Researcher: The target is a bacterial WYL domain containing protein: MIPKTREEAIQRLSANLCEVVFRKKTTGDVRQMECTLDPQHMPIGTFQSLGNLDRYELQSDIVPVWDTGKSAWRSFDIKTVLNFDVISE

The starting antibody Fv, numbered sequentially along each chain, is: VH: EVQLVESGPSLVKPSQTLSLTCSVTGDSVTRGLWNWIRKFPGNKLEFMGYIFDDGRTFYKPSLKSRISITRDTSKNQYFLQLNSVTAEDTATYYCARYNFIKEQPVSYIAYWGQGTSVTVSS VL: DIQMTQTTSSLSASLGDGITISCRASQDIKNYLNWYQQKPDGTVKLLIYYTSNLGSGVPSRFSGSGSGTDYSLTISNLEQEDIATYFCQQTYTQTGTFGGGTKLEIK

Predicted complex (target, then binder):
Amino acid sequence: MIPKTREEAIQRLSANLCEVVFRKKTTGDVRQMECTLDPQHMPIGTFQSLGNLDRYELQSDIVPVWDTGKSAWRSFDIKTVLNFDVISE
Amino acid sequence: EVQLVESGPSLVKPSQTLSLTCSVTGDSVTRGLWNWIRKFPGNKLEFMGYIFDDGRTFYKPSLKSRISITRDTSKNQYFLQLNSVTAEDTATYYCARYNFIKEQPVSYIAYWGQGTSVTVSS
Amino acid sequence: DIQMTQTTSSLSASLGDGITISCRASQDIKNYLNWYQQKPDGTVKLLIYYTSNLGSGVPSRFSGSGSGTDYSLTISNLEQEDIATYFCQQTYTQTGTFGGGTKLEIK
């Protein structure tokens, strides 16, 4: 089930490793990403490197995530999500 | 200079609770990632758990049912509590702190205590 | 859970020699691999972080390499102070698993 809000997406990502398919607004390309906001699914200390979740993000559709495949912080726009699956709790 | 010193009993009876204190100087326990690690006879190191700077904890799954890590920010200390100990819990216990390189990001244990030896025996 | 294997539990070498200590992970750990030195008095010190980065104050005769599941610590020009046990640690997962250690003796 695709989350309808940024908050719902963050809550699901904070408890799980997920696969998210989304469209980049800049290029139109479809991207597939294994990602999470759950410290359990990250390298040690990685969640702390996020710092505060950006307070500005509360006013936007942008979801920050840890891309486990690329070992990097990424983001996606919740409105462009084509698929959203839980891979692992 | 961050320094960590473990303290607590050196002998604990089976089925009892092991309680250890890490006293920290040189920085606040509210900053960083504060760890408990133990070394068994035979030199095997085992991560036990840690407490984040926001107070959330993570525990090794095999220990989760009997471990608790807490802190006292007014004394600049954090604590290990391990319930229902057996002889298999005999080890040297270390407190430790990770440093972070944010750009990667990556982490490593930058500061280790000297360790405190605990024997679990009747 | 990721297992870290150091197949050599002890090594003997002569002063001035070079040695390599191996560490193998049970899965790809994406270079999240650290090396620590524990001296006989029990003190522990970081040597290498993230596969190949030298820790602060660590002599350049220590180096690290590897990728995927296979990692190595190399010590060149061995000195008496290098008598220690060497541990690898993966930090790719929250359990931060350590290898079993390799004890180095200088003959």

All structures and binding effects here come from computation, not measurement.

Does light-chain Thr91Trp+Gln94Trp, in CDR-L3, make this a weaker binder?

Modeller: Yes, it is predicted to be far weaker. Thr91 shares a backbone hydrogen bond with target Ile44 and rests against it, while Gln94 bonds to the backbone of target Pro39, Met42 and Pro43. With both tryptophans, no reliable binding pose emerges. They may crowd this target loop, though neither can be blamed individually.

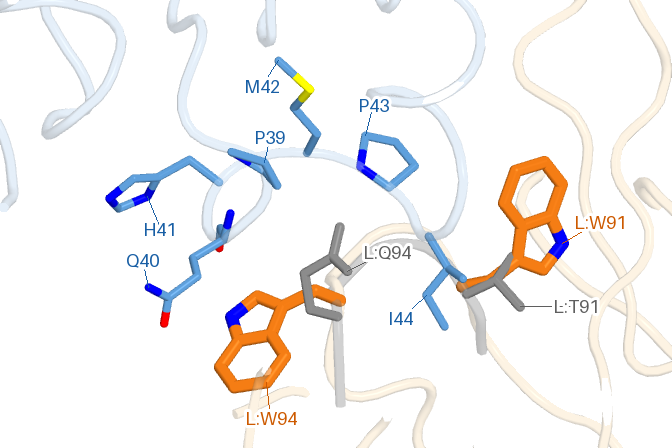
Light-chain Thr91Trp+Gln94Trp beside target Pro39 to Ile44, with old side chains gray, new ones orange and target residues blue. Dashes in these pictures mark polar contacts in a single prediction; the text follows the consensus of the predictions, so the two can differ.

Researcher: Characterise the binding outcome of light-chain Tyr32Arg, in CDR-L1.

Modeller: Greatly impaired predicted binding. Tyr32 lies against target Pro43, whereas the arginine variant cannot be placed with confidence. An aromatic face probably suits proline better than a flexible, charged side chain does.

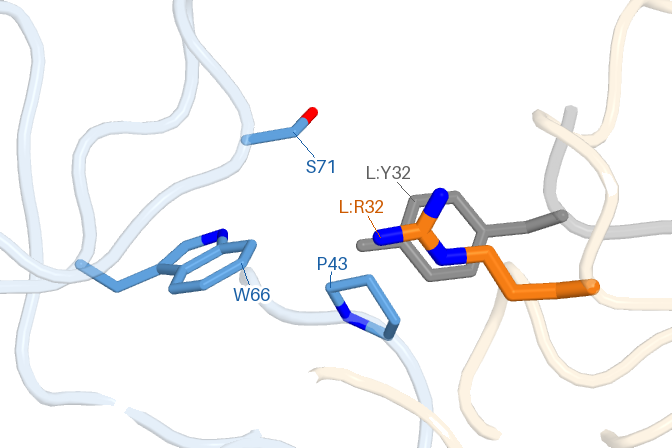
Light-chain Tyr32Arg with target Pro43, Trp66 and Ser71.

Researcher: Tell me whether light-chain Gly96Tyr, in CDR-L3, gains or loses affinity.

Modeller: It loses predicted affinity. Gly96 only grazes target Ile44. Tyrosine packs against it, but the pose shifts, heavy-chain Ser107 stops packing there, and light-chain Gln94 loses its bond to target Met42. The ring seems to need more room than is available.

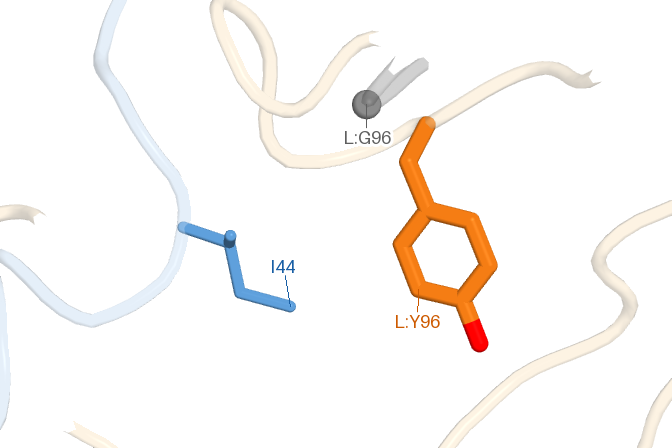
Light-chain Gly96Tyr with target Ile44.

Researcher: I'm worried heavy-chain Tyr98Ile, in CDR-H3, might wreck binding. Should I be?

Modeller: No, it is expected to enhance binding, and this design becomes the reference. Both side chains touch target Ile44, but now heavy-chain Phe47 and Tyr50 reach it too, and heavy-chain Phe100 meets target Thr46. The smaller hydrophobic residue may let its neighbours close around Ile44.

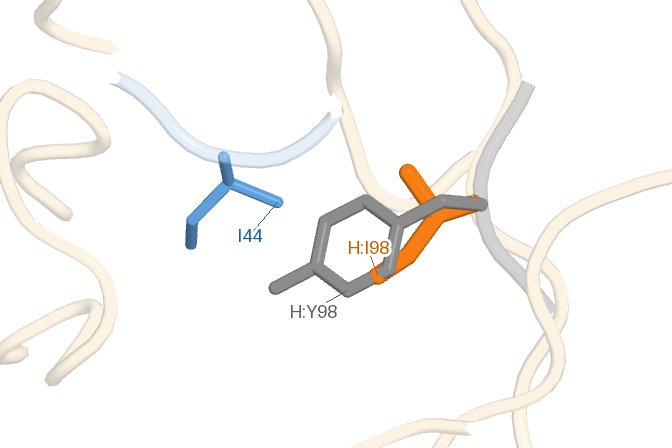
Heavy-chain Tyr98Ile with target Ile44.

Researcher: Might heavy-chain Phe100Leu, also in CDR-H3, weaken the binder?

Modeller: Yes, modelled binding is much weaker. Phe100 spans target Gly45, Thr46 and Ser49, where the loop enters a helix, and leucine keeps only Gly45. Losing the helix contacts may be costly in this reference.

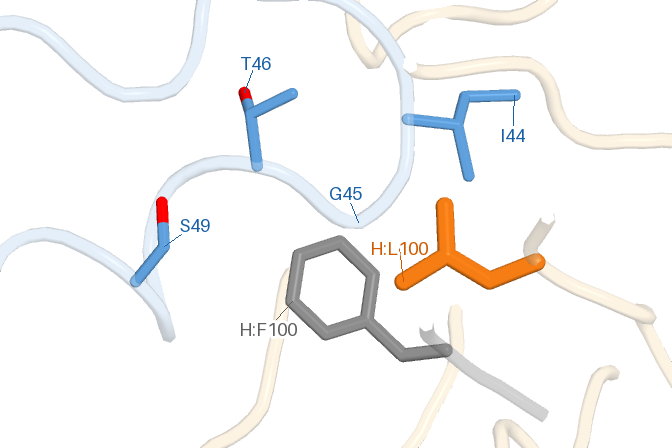
Heavy-chain Phe100Leu with target Gly45, Thr46 and Ser49.

Researcher: Characterise light-chain Tyr32Arg again, now on the reference carrying Ile98.

Modeller: Impaired binding is predicted. Here Tyr32 touches target Pro43 and Ser71. Arginine hydrogen-bonds to Ser71 but leaves the proline, and light-chain Lys30 loses its bond to target Gly69. The new polar contact apparently cannot replace the ring's packing.

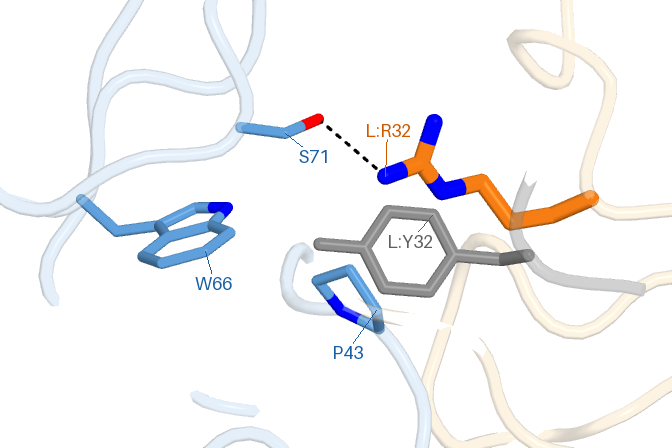
Light-chain Tyr32Arg near target Pro43, Trp66 and Ser71.

Researcher: Does light-chain Gln94Phe+Gly96Phe gain or lose affinity?

Modeller: It loses computed affinity. Phe94 replaces glutamine's bonds with backbone-to-backbone bonds to target Pro39 and Met42, and both rings meet target Ile44. However, the binder shifts, parting heavy-chain Phe47 from Ile44 and heavy-chain Phe100 from target Thr46 and Ser49. Added bulk may again disturb the fit, though this round isolates neither substitution.

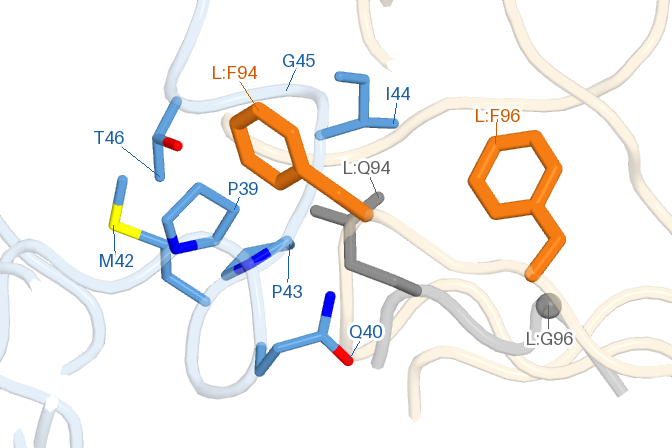
Light-chain Gln94Phe+Gly96Phe with target Pro39, Met42, Pro43 and Ile44.

Researcher: Should I worry about heavy-chain Ser107Thr, in CDR-H3?

Modeller: Yes, binding is predicted to worsen. Both residues touch target Ile44 and bond to its backbone. Elsewhere, heavy-chain Pro105 gains target Ser49, but heavy-chain Asp53 loses its bond to target Gln48, and heavy-chain Phe100 leaves target Thr46. The extra methyl may nudge the surrounding loops.

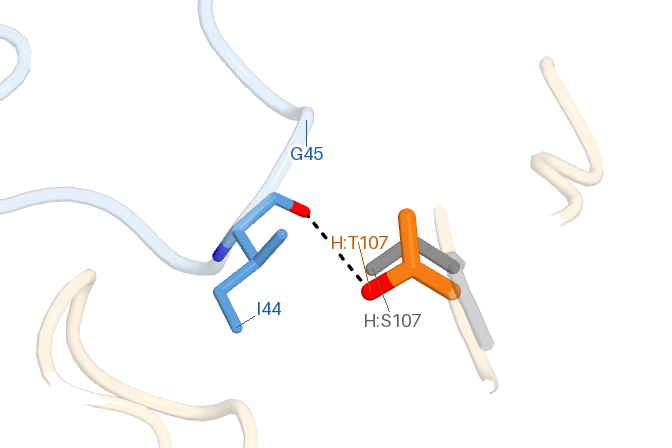
Heavy-chain Ser107Thr with target Ile44 and Gly45.

Researcher: I wonder whether light-chain Thr91Ser makes a weaker binder.

Modeller: Yes, a far weaker one by prediction. Serine retains the backbone bond and packing with target Ile44, although light-chain Gln94 stops touching that residue. Threonine's methyl may help shape the site, but the contacts do not explain so large a loss.

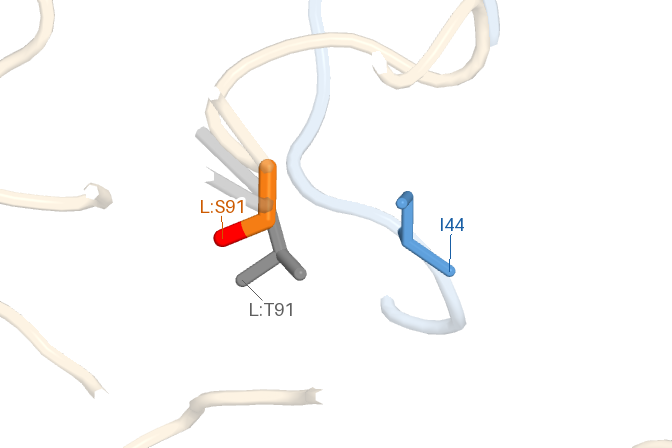
Light-chain Thr91Ser with target Ile44.

Researcher: Describe the binding outcome of heavy-chain Ser107Tyr.

Modeller: Severely impaired predicted binding. Serine sits against target Ile44 and bonds to its backbone, while tyrosine yields no dependable pose. Together with the threonine result, this suggests a tight space.

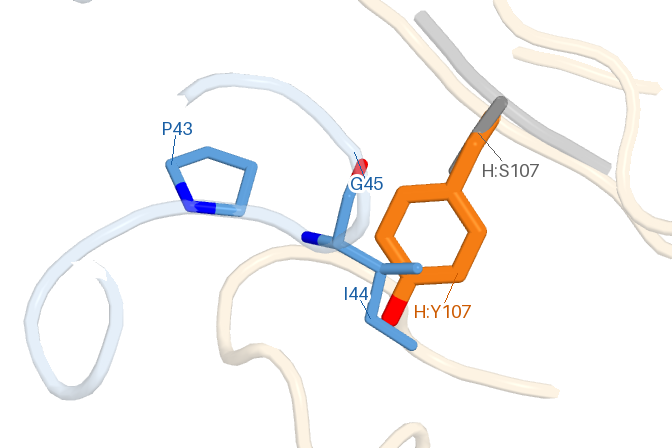
Heavy-chain Ser107Tyr laid onto the reference pose, with target Pro43, Ile44 and Gly45.

Researcher: Tell me whether heavy-chain Tyr50Phe, in CDR-H2, gains or loses affinity.

Modeller: It is expected to lose affinity. Either ring contacts target Ile44, but light-chain Gln94 loses its bond to target Pro43 and bonds differently to Met42. The tyrosine hydroxyl may support that polar arrangement indirectly.

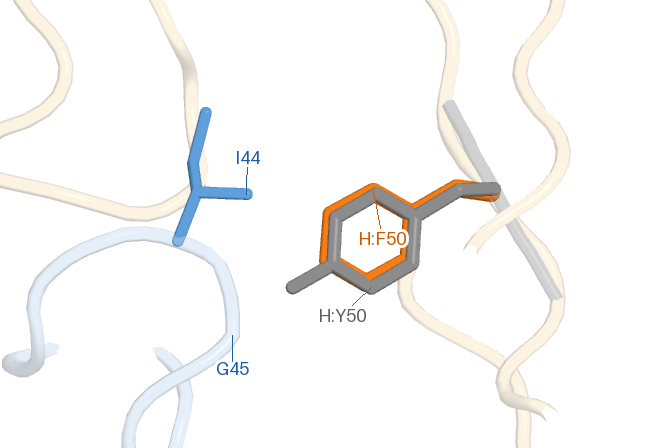
Heavy-chain Tyr50Phe with target Ile44 and Gly45.

Researcher: I'm concerned light-chain Lys30Asn, in CDR-L1, could harm binding. Should I be?

Modeller: Yes, modelled binding worsens. Lysine bonds to the backbone of target Gly69, whereas asparagine bonds to target Ser71. The bonds from heavy-chain Asp53 to target Gln48 and light-chain Gln94 to target Met42 also disappear. Lysine's longer reach may help hold this edge in place.

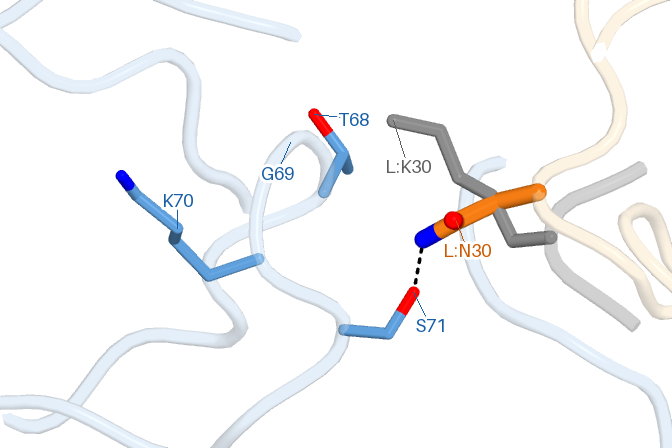
Light-chain Lys30Asn with target Thr68 to Ser71.

Researcher: Would light-chain Gln94Gly make this a weaker binder?

Modeller: Not weaker; it is predicted to be stronger, and becomes the reference. Glutamine bonds to target Pro39, Met42 and Pro43 and rests on Pro39, Gln40 and Ile44. Glycine gives up that packing and pairs backbone to backbone with Gln40 and Met42, while heavy-chain framework Pro61 reaches Gln40. Removing the side chain plausibly lets the backbones fit together more closely.

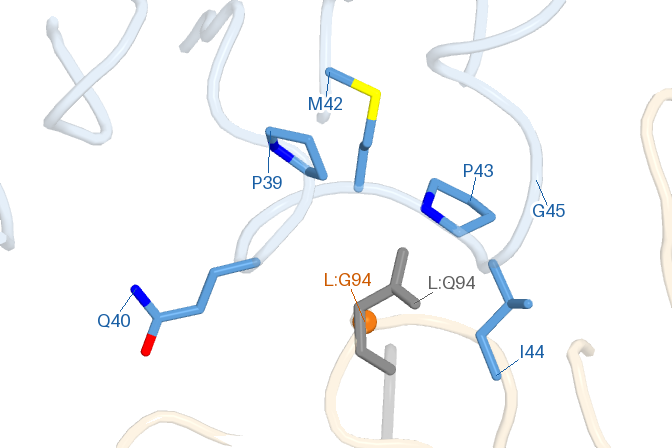
Light-chain Gln94Gly with target Pro39, Gln40, Met42 and Pro43.

Researcher: Characterise heavy-chain Phe52Pro+Phe100Val, in CDR-H2 and CDR-H3.

Modeller: Improved predicted binding, so both substitutions enter the reference. Phe52 touches target Phe47 and Gln48, and proline keeps only Gln48. Phe100 touches target Gly45 and Thr46, and valine keeps only Gly45. Meanwhile, heavy-chain Leu33 gains target Gln48, and heavy-chain Pro105 gains target Thr46 and Ser49. These neighbours may compensate on the helix, a gain absent with Phe100Leu, but neither substitution can take the credit alone.

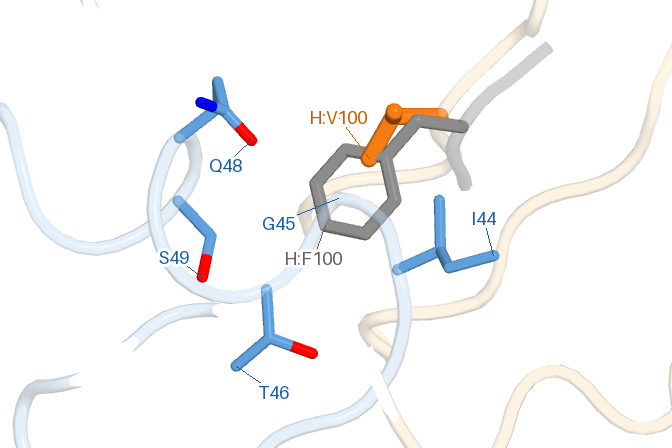
Heavy-chain Phe100Val with target Gly45, Thr46, Gln48 and Ser49.

Researcher: Does heavy-chain Arg56Ile+Ser107Thr, in those same loops, gain or lose affinity?

Modeller: It loses predicted affinity. Arg56 lies against target Phe47, while isoleucine makes no lasting contact. Thr107 keeps serine's interactions, but heavy-chain Leu33, Ile98 and Val100 part from target Gln48, Ile44 and Gly45 respectively. Ser107Thr is unfavourable alone in an earlier round, so the share due to Arg56Ile is uncertain.

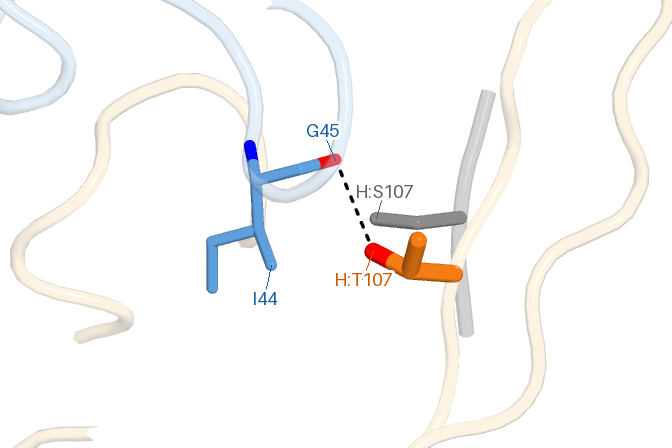
Heavy-chain Ser107Thr near target Ile44 and Gly45.

Researcher: Which design comes out best overall?

Modeller: The one carrying heavy-chain Phe52Pro+Tyr98Ile+Phe100Val and light-chain Gln94Gly. It has a confidently modelled interface and is predicted to bind far better than the start: VH: EVQLVESGPSLVKPSQTLSLTCSVTGDSVTRGLWNWIRKFPGNKLEFMGYIPDDGRTFYKPSLKSRISITRDTSKNQYFLQLNSVTAEDTATYYCARINVIKEQPVSYIAYWGQGTSVTVSS VL: DIQMTQTTSSLSASLGDGITISCRASQDIKNYLNWYQQKPDGTVKLLIYYTSNLGSGVPSRFSGSGSGTDYSLTISNLEQEDIATYFCQQTYTGTGTFGGGTKLEIK

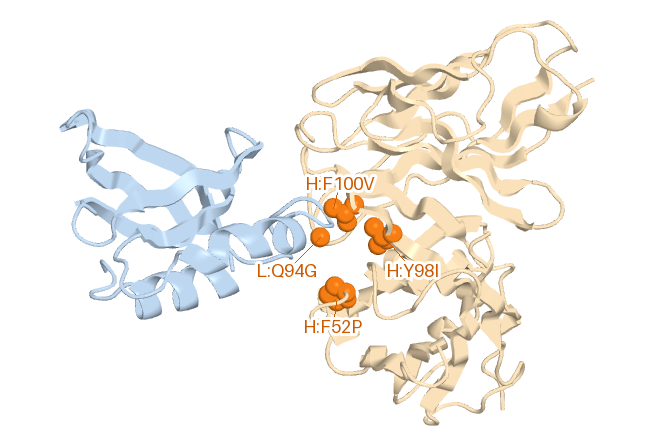
The final complex, with the target pale blue, the binder pale orange and side chains that differ from the start as orange spheres.

Researcher: What does this target want from a binder?

Modeller: The predictions favour a snug enclosure for target Ile44, with hydrophobic heavy-chain Phe47 and Ile98 against it, and small heavy-chain Ser107 and branched light-chain Thr91 bonding to its backbone. Along the same loop, they favour light-chain Gly94 for backbone pairing and aromatic light-chain Tyr32 on target Pro43. Light-chain Lys30 supplies the reach to target Gly69, and heavy-chain Tyr50 fares better with its hydroxyl.

Around the target helix, they favour compact heavy-chain Pro52 and Val100 as a pair, with heavy-chain Leu33, Arg56 and Pro105 providing packing. They disfavour adding large rings in CDR-L3, enlarging heavy-chain Ser107, trimming light-chain Thr91, arginine at light-chain 32, and heavy-chain Phe100Leu alone. A substitution here is best judged by its effect on neighbouring contacts as well as its own.